Researcher: The surface this nanobody covers on ykuV, a thiol-disulfide oxidoreductase from Solibacillus, takes in an exposed strand, an aromatic patch and a helix bearing positive charges.

The target sequence is MPSLSGATRILNRKNTYEESAKATLVYFWSMSCSECAQSIKNLKELERIFGDRLTVHAIHMPREKEDYSETLVKEKIKQLDIIYPVYLDNELKISDRFGNKFVPAFYIFDQQQQLRFFKAGYFALKLLQQKIERII

The starting binder is QVQLQESGGGLVQAGGSLRLSCAASERTFSNYLMGWYRQAPGKEREFVATIATGVLTVYADSVKGRFTISRDNAKNTVYLQMNSLKPEDTAVYYCAAGVTAGDNDADYWGQGTQVTVSS

In silico complex, binder last:
């Protein structure tokens, strides 16, 4: 798994999940992305289903001028009731290490941090859940 | 709608090289984890390699250091460069989309291309 270091800011940081996690989901989104809101609802449900067995990292990848505003992103996080960690990638350091060009995009890594699945664009909750179940 | 078209298979002597190609639609290529699987006669299909982006690749242990997966975004094509080929690499090679790396399963499959490595 590429490093998640170099975020401009980390919001909703959690104390620890590492010892329980069997899978890691890295999700790229932007507050200017209308399709990303559907995906965010799916991620909440996945955390409810898998609990500590799934770690979620949300990478906010700016696409437009307003996307660089920490204040506006915080407001969107509150509006969408996002509770998992959000990495503000205003310098695109995380995005560049992944080679990620699109939002929404989903990367699933196993417990050994090996990439197991990738999807760009919308992906149905049931299908995403099934991919995670094959790893856990 | 998801159509995967492999090419580049053939007969090669041990120690030789081949390059396989897989063409996909722009939507498939952009939206899915692309990869290669293989199936030897009388054996189960097995994972070979996958590529998510230009920098995120996974290889089966049996091919690490010998095979290289790559992509050409302008052509919506994934490649498998196979070097230092061995007789045990003889198989039908399948292009796949919606790969779950390390599993012997994917969402979509090509028709396959035969690779035969003679000793």
């Amino acid at each position: 798994m590429p490093s998640l270091s170099g975020a401009t800011r980390i919001l909703n940081r959690k104390n620890t999940y590492e010892e329980s996690a069997k899978a890691t989901l890295v999700y790229f989104w932007s507050m200017s992305c209308s399709e990303c809101a559907q995906s965010i609802k799916n991620l909440k449900e996945l955390e409810r289903i898998f609990g500590d067995r799934l770690t979620v990292h949300a990478i906010h990848m700016p696409r437009e001028k307003e996307d660089y505003s920490e204040t506006l992103v915080k407001e969107k996080i509150k509006q969408l009731d996002i509770i998992y960690p959000v990495y503000l990638d205003n310098e695109l350091k995380i995005s560049d290490r992944f080679g990620n060009k699109f939002v929404p995009a989903f990367y699933i890594f196993d417990q050994q941090q090996q990439l197991r699945f990738f999807k760009a664009g919308y992906f149905a909750l049931k299908l995403l859940q099934q991919k995670i179940e094959r790893i856990i | 709608q998801v159509q995967l078209q492999e090419s580049g298979g053939g007969l090669v002597q041990a120690g030789g090289s081949l390059r396989l190609s897989c063409a996909a639609s722009e939507r498939t290529f952009s939206n899915y984890l692309m990869g290669w699987y293989r199936q030897a006669p009388g054996k189960e299909r097995e994972f070979v390699a996958t590529i998510a982006t230009g920098v995120l690749t996974v290889y089966a242990d049996s091919v690490k250091g010998r095979f290289t997966i790559s992509r050409d975004n302008a052509k919506n094509t994934v490649y498998l460069q196979m070097n230092s080929l061995k007789p045990e690499d003889t198989a039908v090679y399948y292009c796949a989309a919606g790969v779950t790396a390390g599993d012997n399963d994917a969402d979509y499959w090509g028709q396959g291309t035969q690779v035969t490595v003679s000793s």

How does the binder sit there?

Modeller: Its CDR1 and CDR3 loops form backbone hydrogen bonds to the target strand running from Arg116 to Ala120. CDR2 covers target Phe98, Tyr107 and Phe118, while CDR3 also reaches the helix at Lys131 and Arg134. Numbering is sequential along each chain, not an antibody scheme. All structures and changes in binding here are computed, not measured.

Researcher: Binder Val55 in CDR2 rests against target Phe98. Should V55R bind worse than the starting design?

Modeller: Yes, it is predicted to. Arginine finds no lasting partner, and binder Leu56 also loses touch with target Phe98. A small nonpolar side chain probably suits that ring better.

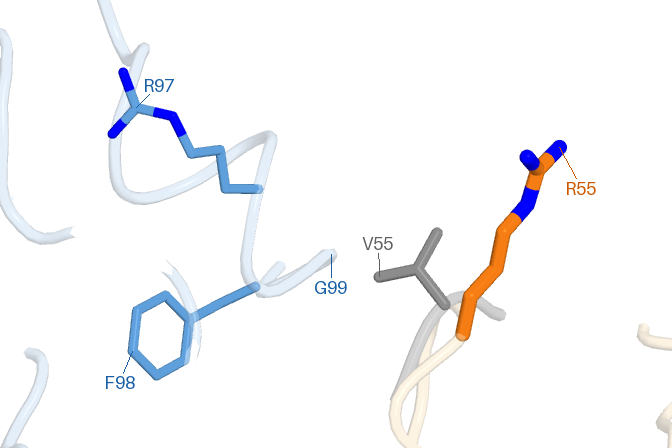
V55R beside target Arg97, Phe98 and Gly99, with the old side chain gray, the new one orange and target residues blue. Each close-up shows one of several predicted models, with close polar atoms joined by dashes; the description keeps to bonds found in a majority of the models.

Researcher: Binder Thr53 in CDR2 hydrogen-bonds to the backbone of target Phe98 and touches Gly99 and Tyr107. What is your verdict on T53I?

Modeller: Unfavourable; predicted binding goes down. The variant cannot be placed reliably. Isoleucine keeps threonine's branching but lacks its hydroxyl, so losing that hydrogen bond may contribute.

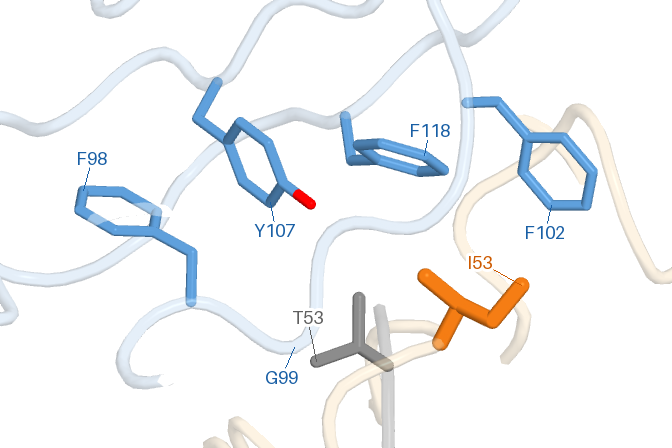
T53I with target Phe98, Gly99 and Tyr107.

Researcher: Rate T53L, at the same threonine, as positive, negative or null for affinity.

Modeller: Negative, by prediction. Leucine meets target Phe118 but gives up all of threonine's contacts, apparently a poor exchange.

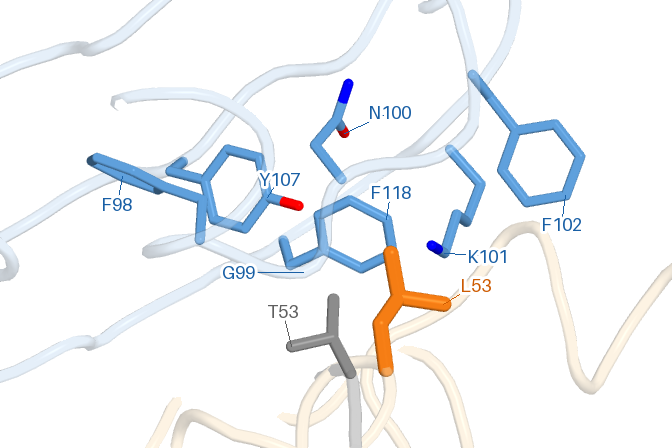
T53L with target Phe98, Tyr107 and Phe118.

Researcher: Binder Leu56 in CDR2 nestles among target Pro2, Phe98, Tyr107 and Leu115. Is L56N an improvement?

Modeller: No, a predicted regression. No dependable structure emerges, but a polar amide is probably ill suited to that largely hydrophobic cluster.

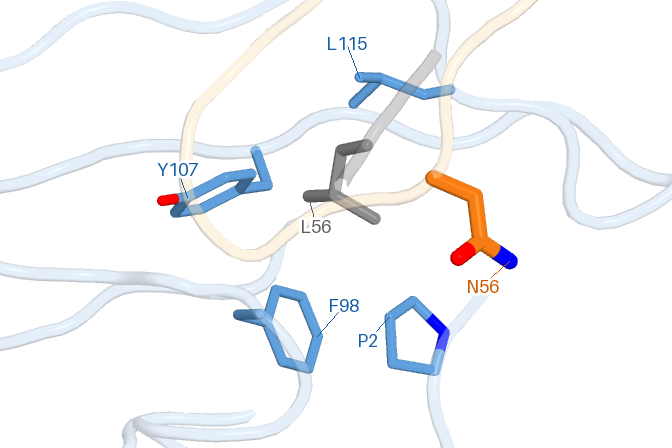
L56N laid onto the earlier design's pose, with target Pro2, Phe98, Tyr107 and Leu115.

Researcher: Binder Ala52 in CDR2 touches target Phe118. Should A52F weaken binding?

Modeller: Yes, it is expected to bind far worse. Its placement is uncertain; plausibly a space that fits a methyl group cannot take a ring.

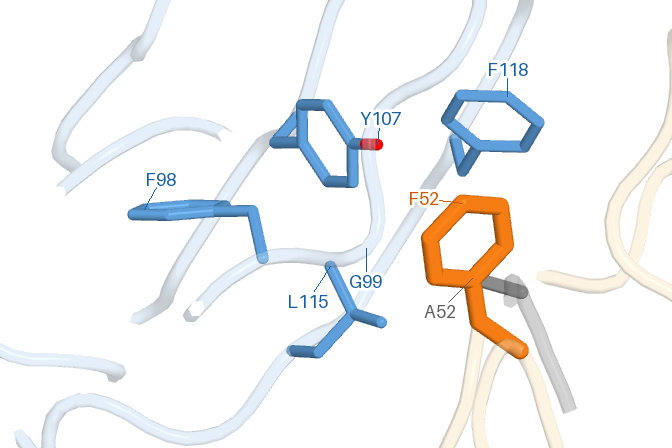
A52F with target Phe98, Tyr107 and Phe118.

Researcher: Binder Leu33 in CDR1 lies against target Phe117 and Phe118, sharing a backbone hydrogen bond with the latter. How do you judge L33F?

Modeller: Very unfavourable; computed binding falls steeply. There is no trustworthy pose, though a rigid ring may crowd the target strand. The starting design remains the incumbent.

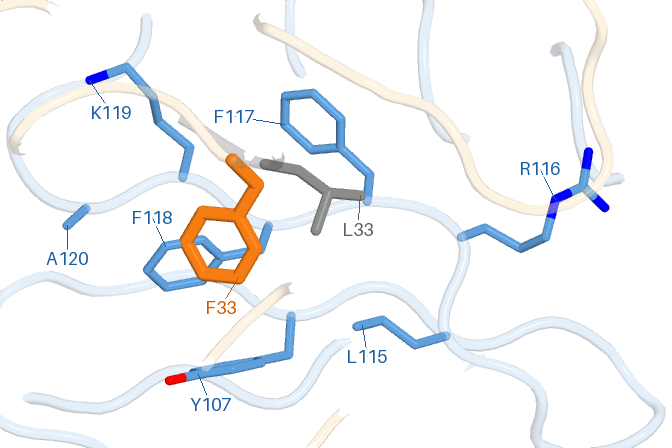
L33F superimposed on the earlier design's pose, with target Phe117 and Phe118.

Researcher: Binder Asn31 in CDR1 touches target Ala120 and pairs with its backbone, while binder Thr100 in CDR3 hydrogen-bonds to target Lys131. How does N31E+T100W rate?

Modeller: Positive for predicted affinity, so it becomes the incumbent. Binder Glu31 keeps the Ala120 contacts and adds a salt bridge to target Lys119. Binder Trp100 spreads across target Arg116, Phe117, Lys131, Arg134 and Ile135. Elsewhere, binder Ser30 meets target Phe102, and binder Val58 leaves target Leu115. Charge pairing and broader packing could each help, but this variant cannot separate them.

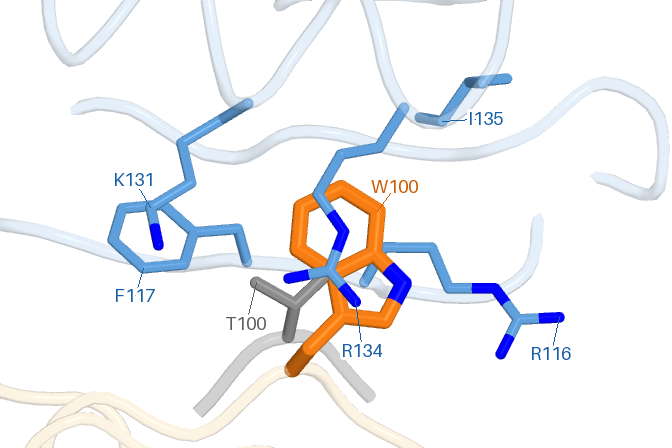
T100W with target Arg116, Phe117, Lys131, Arg134 and Ile135.

Researcher: Does W100D, replacing that broadly packed tryptophan, improve on the incumbent?

Modeller: No; modelled binding is about level, and tryptophan stays. Aspartate forms salt bridges with target Arg116 and Arg134, while binder Asp103 and Asp107 gain bridges to target Arg116 and Lys131, respectively. Charge pairing seems to make up for the lost packing.

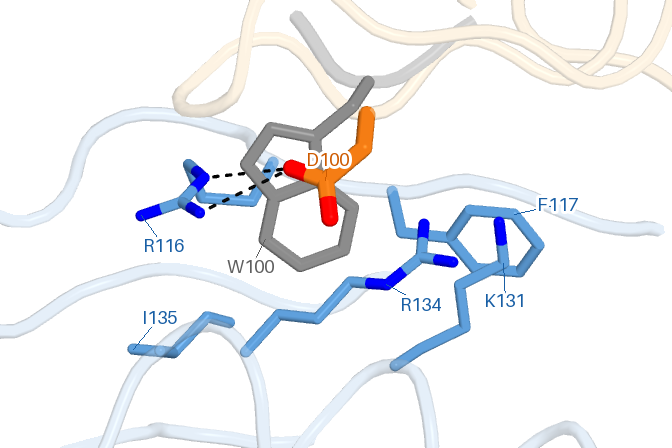
W100D with target Arg116, Lys131 and Arg134.

Researcher: Should W100N, putting a neutral amide in the same place, bind worse than the incumbent?

Modeller: No, it is predicted to bind about the same, so the incumbent stands. Asparagine hydrogen-bonds to target Lys131 and touches Arg134, and binder Asp103 again pairs with target Arg116. The large ring thus looks dispensable. That hints that binder Glu31 contributes to the earlier gain, though it does not prove it.

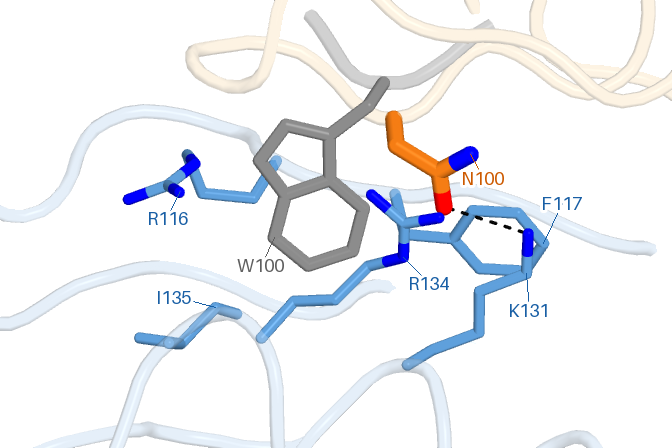
W100N with target Arg116, Lys131 and Arg134.

Researcher: Binder Ala101 in CDR3 leans on target Arg116 and holds it with backbone hydrogen bonds. What is the verdict on A101E?

Modeller: Unfavourable; expected binding drops. One hydrogen bond survives, but the packing and backbone-to-backbone pairing go. Binder Asp103 and Asp107 gain salt bridges to target Arg116 and Lys131, yet the close fit that alanine allows appears to be worth more.

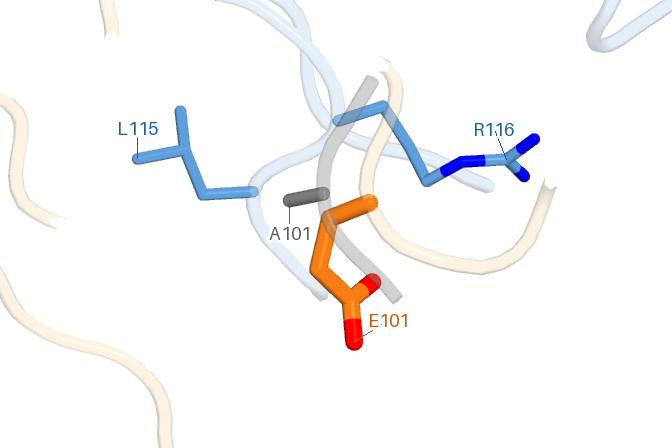
A101E with target Leu115 and Arg116.

Researcher: Back at binder Leu33, against target Phe117 and Phe118, how would you rate L33M?

Modeller: Positive in the predictions, and the edit is carried forward. Methionine touches target Leu115 and Arg116 as well as both phenylalanines, although the backbone hydrogen bond to Phe118 no longer appears. Its flexible, unbranched chain probably follows the strand better than leucine or phenylalanine can.

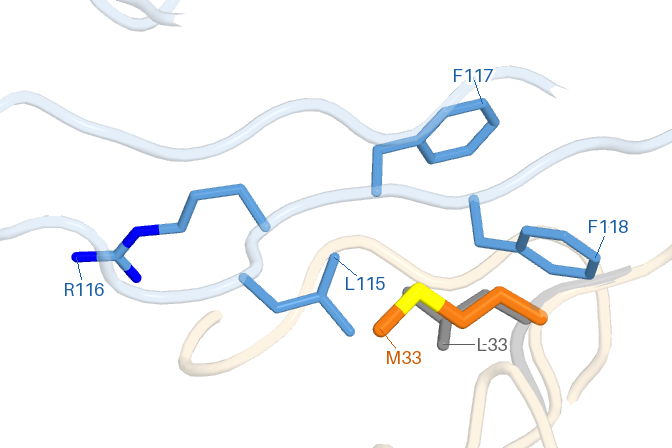
L33M with target Leu115, Arg116, Phe117 and Phe118.

Researcher: Binder Met33 now lines that strand, and binder Asp105 in CDR3 forms a salt bridge with target Arg134. Is M33D+D105P an improvement?

Modeller: No, a large predicted regression. The binder has no reliable placement. Aspartate would put charge against aromatic rings, while proline removes a charge partner and restricts the loop. Either or both could be responsible.

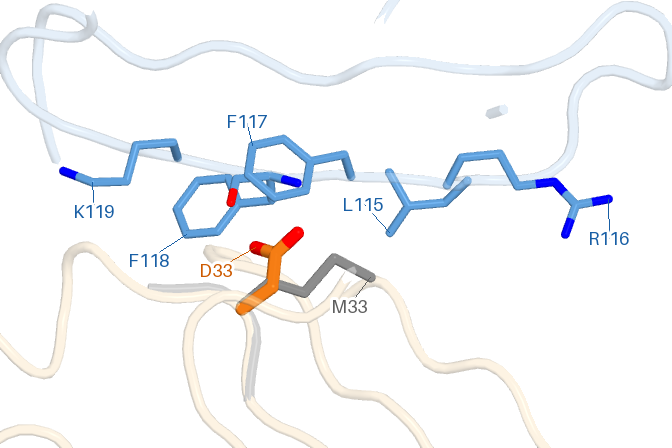
M33D overlaid on the earlier design's pose, with target Leu115 through Lys119.

Researcher: Binder Thr53 still bonds to target Phe98, and binder Gly102 in CDR3 only grazes target Arg116. Should T53Q+G102Q bind worse than the incumbent?

Modeller: Yes, far worse, as computed. Binder Gln53 touches target Gly99, Tyr107 and Phe118 but lacks the hydrogen bond, while binder Gln102 merely brushes target Gln114, Leu115 and Arg116. The earlier threonine replacements make T53Q a suspect, but the two effects are not separated.

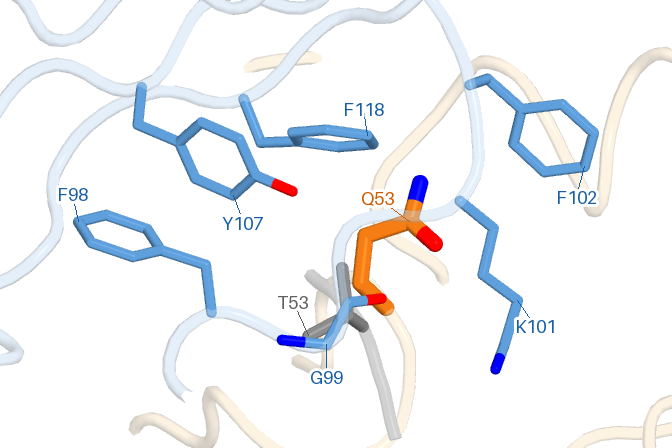
T53Q with target Phe98, Gly99, Tyr107 and Phe118.

Researcher: Binder Gly54 in CDR2 has no persistent contact with the target. What verdict does G54P get?

Modeller: Favourable; predicted binding goes up, making this the incumbent. Proline has no lasting contact either. Binder Thr53 gains packing against target Phe98, while binder Leu56 loses target Leu115. These contacts do not clearly explain the gain; proline may steady the loop in a useful shape.

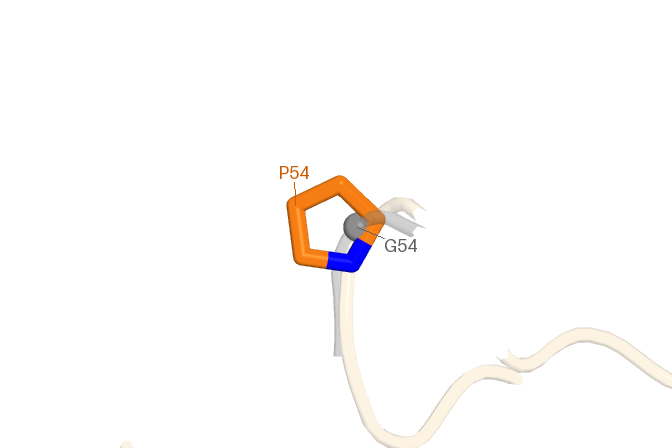
G54P, with no target residue near enough to be drawn.

Researcher: Binder Thr53 now touches target Phe98, Gly99 and Tyr107, with its hydrogen bond intact. Is T53N positive, negative or null?

Modeller: Most likely negative for modelled affinity. Asparagine keeps the bond to the target Phe98 backbone but packs only against Gly99. The site seems to need threonine's compact, branched shape as well as a hydrogen bond.

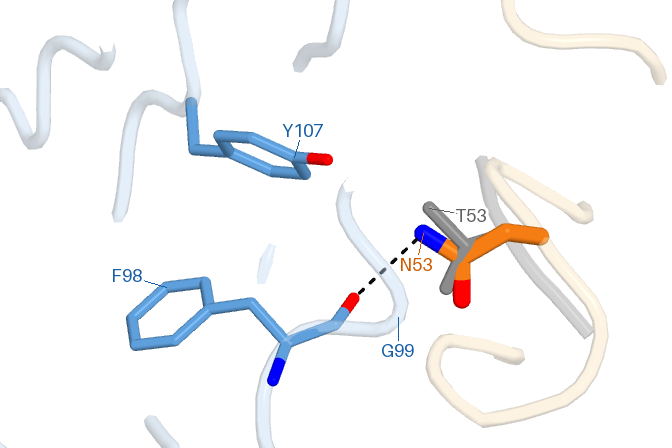
T53N with target Phe98, Gly99 and Tyr107.

Researcher: Binder Asp107 in CDR3 has a salt bridge to target Lys131 in the incumbent. Does D107H improve binding?

Modeller: No; predicted binding is neither better nor worse, so aspartate stays. Histidine makes no sustained contact, which suggests that this bridge contributes little.

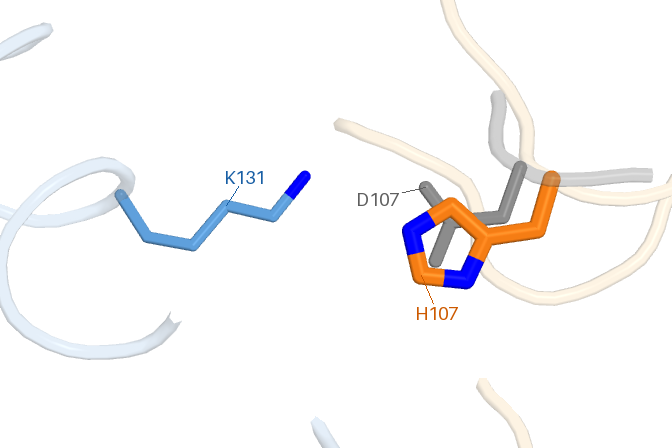
D107H with target Lys131.

Researcher: Which design is best overall?

Modeller: The one carrying N31E+L33M+G54P+T100W. It is predicted to bind far better than the start, and its interface is modelled with confidence.

Its sequence is QVQLQESGGGLVQAGGSLRLSCAASERTFSEYMMGWYRQAPGKEREFVATIATPVLTVYADSVKGRFTISRDNAKNTVYLQMNSLKPEDTAVYYCAAGVWAGDNDADYWGQGTQVTVSS

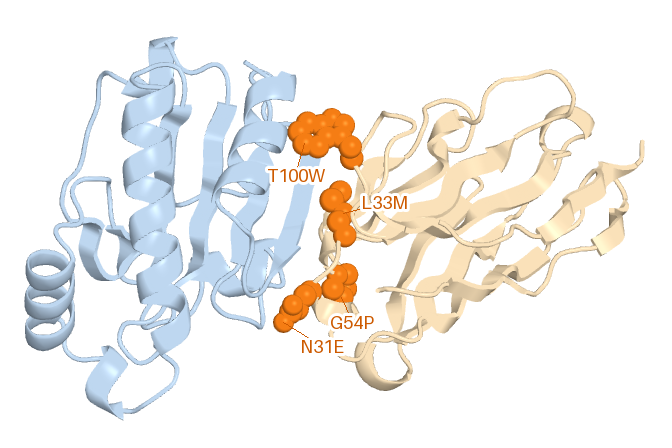
The whole final complex, with the target pale blue, the binder pale orange and the side chains that differ from the start as orange spheres.

Researcher: What does this target want from a binder?

Modeller: Along the target strand, the predictions favour backbone pairing from binder positions 31 and 101, with alanine at 101 and a flexible, nonpolar methionine at 33. Glutamate at 31, facing target Lys119, probably helps. Over the aromatic patch, they favour a closely fitted CDR2: small Ala52, Thr53 for both hydrogen bonding and packing, proline at 54, and hydrophobic Val55 and Leu56.

The side facing the target's basic helix is more forgiving. Tryptophan, aspartate and asparagine serve about equally at binder position 100, and the salt bridge from 107 looks optional. The predictions argue against phenylalanine at binder positions 33 or 52, replacing Thr53, putting arginine at 55 or asparagine at 56, and adding glutamate at 101, even with a target arginine right beside it.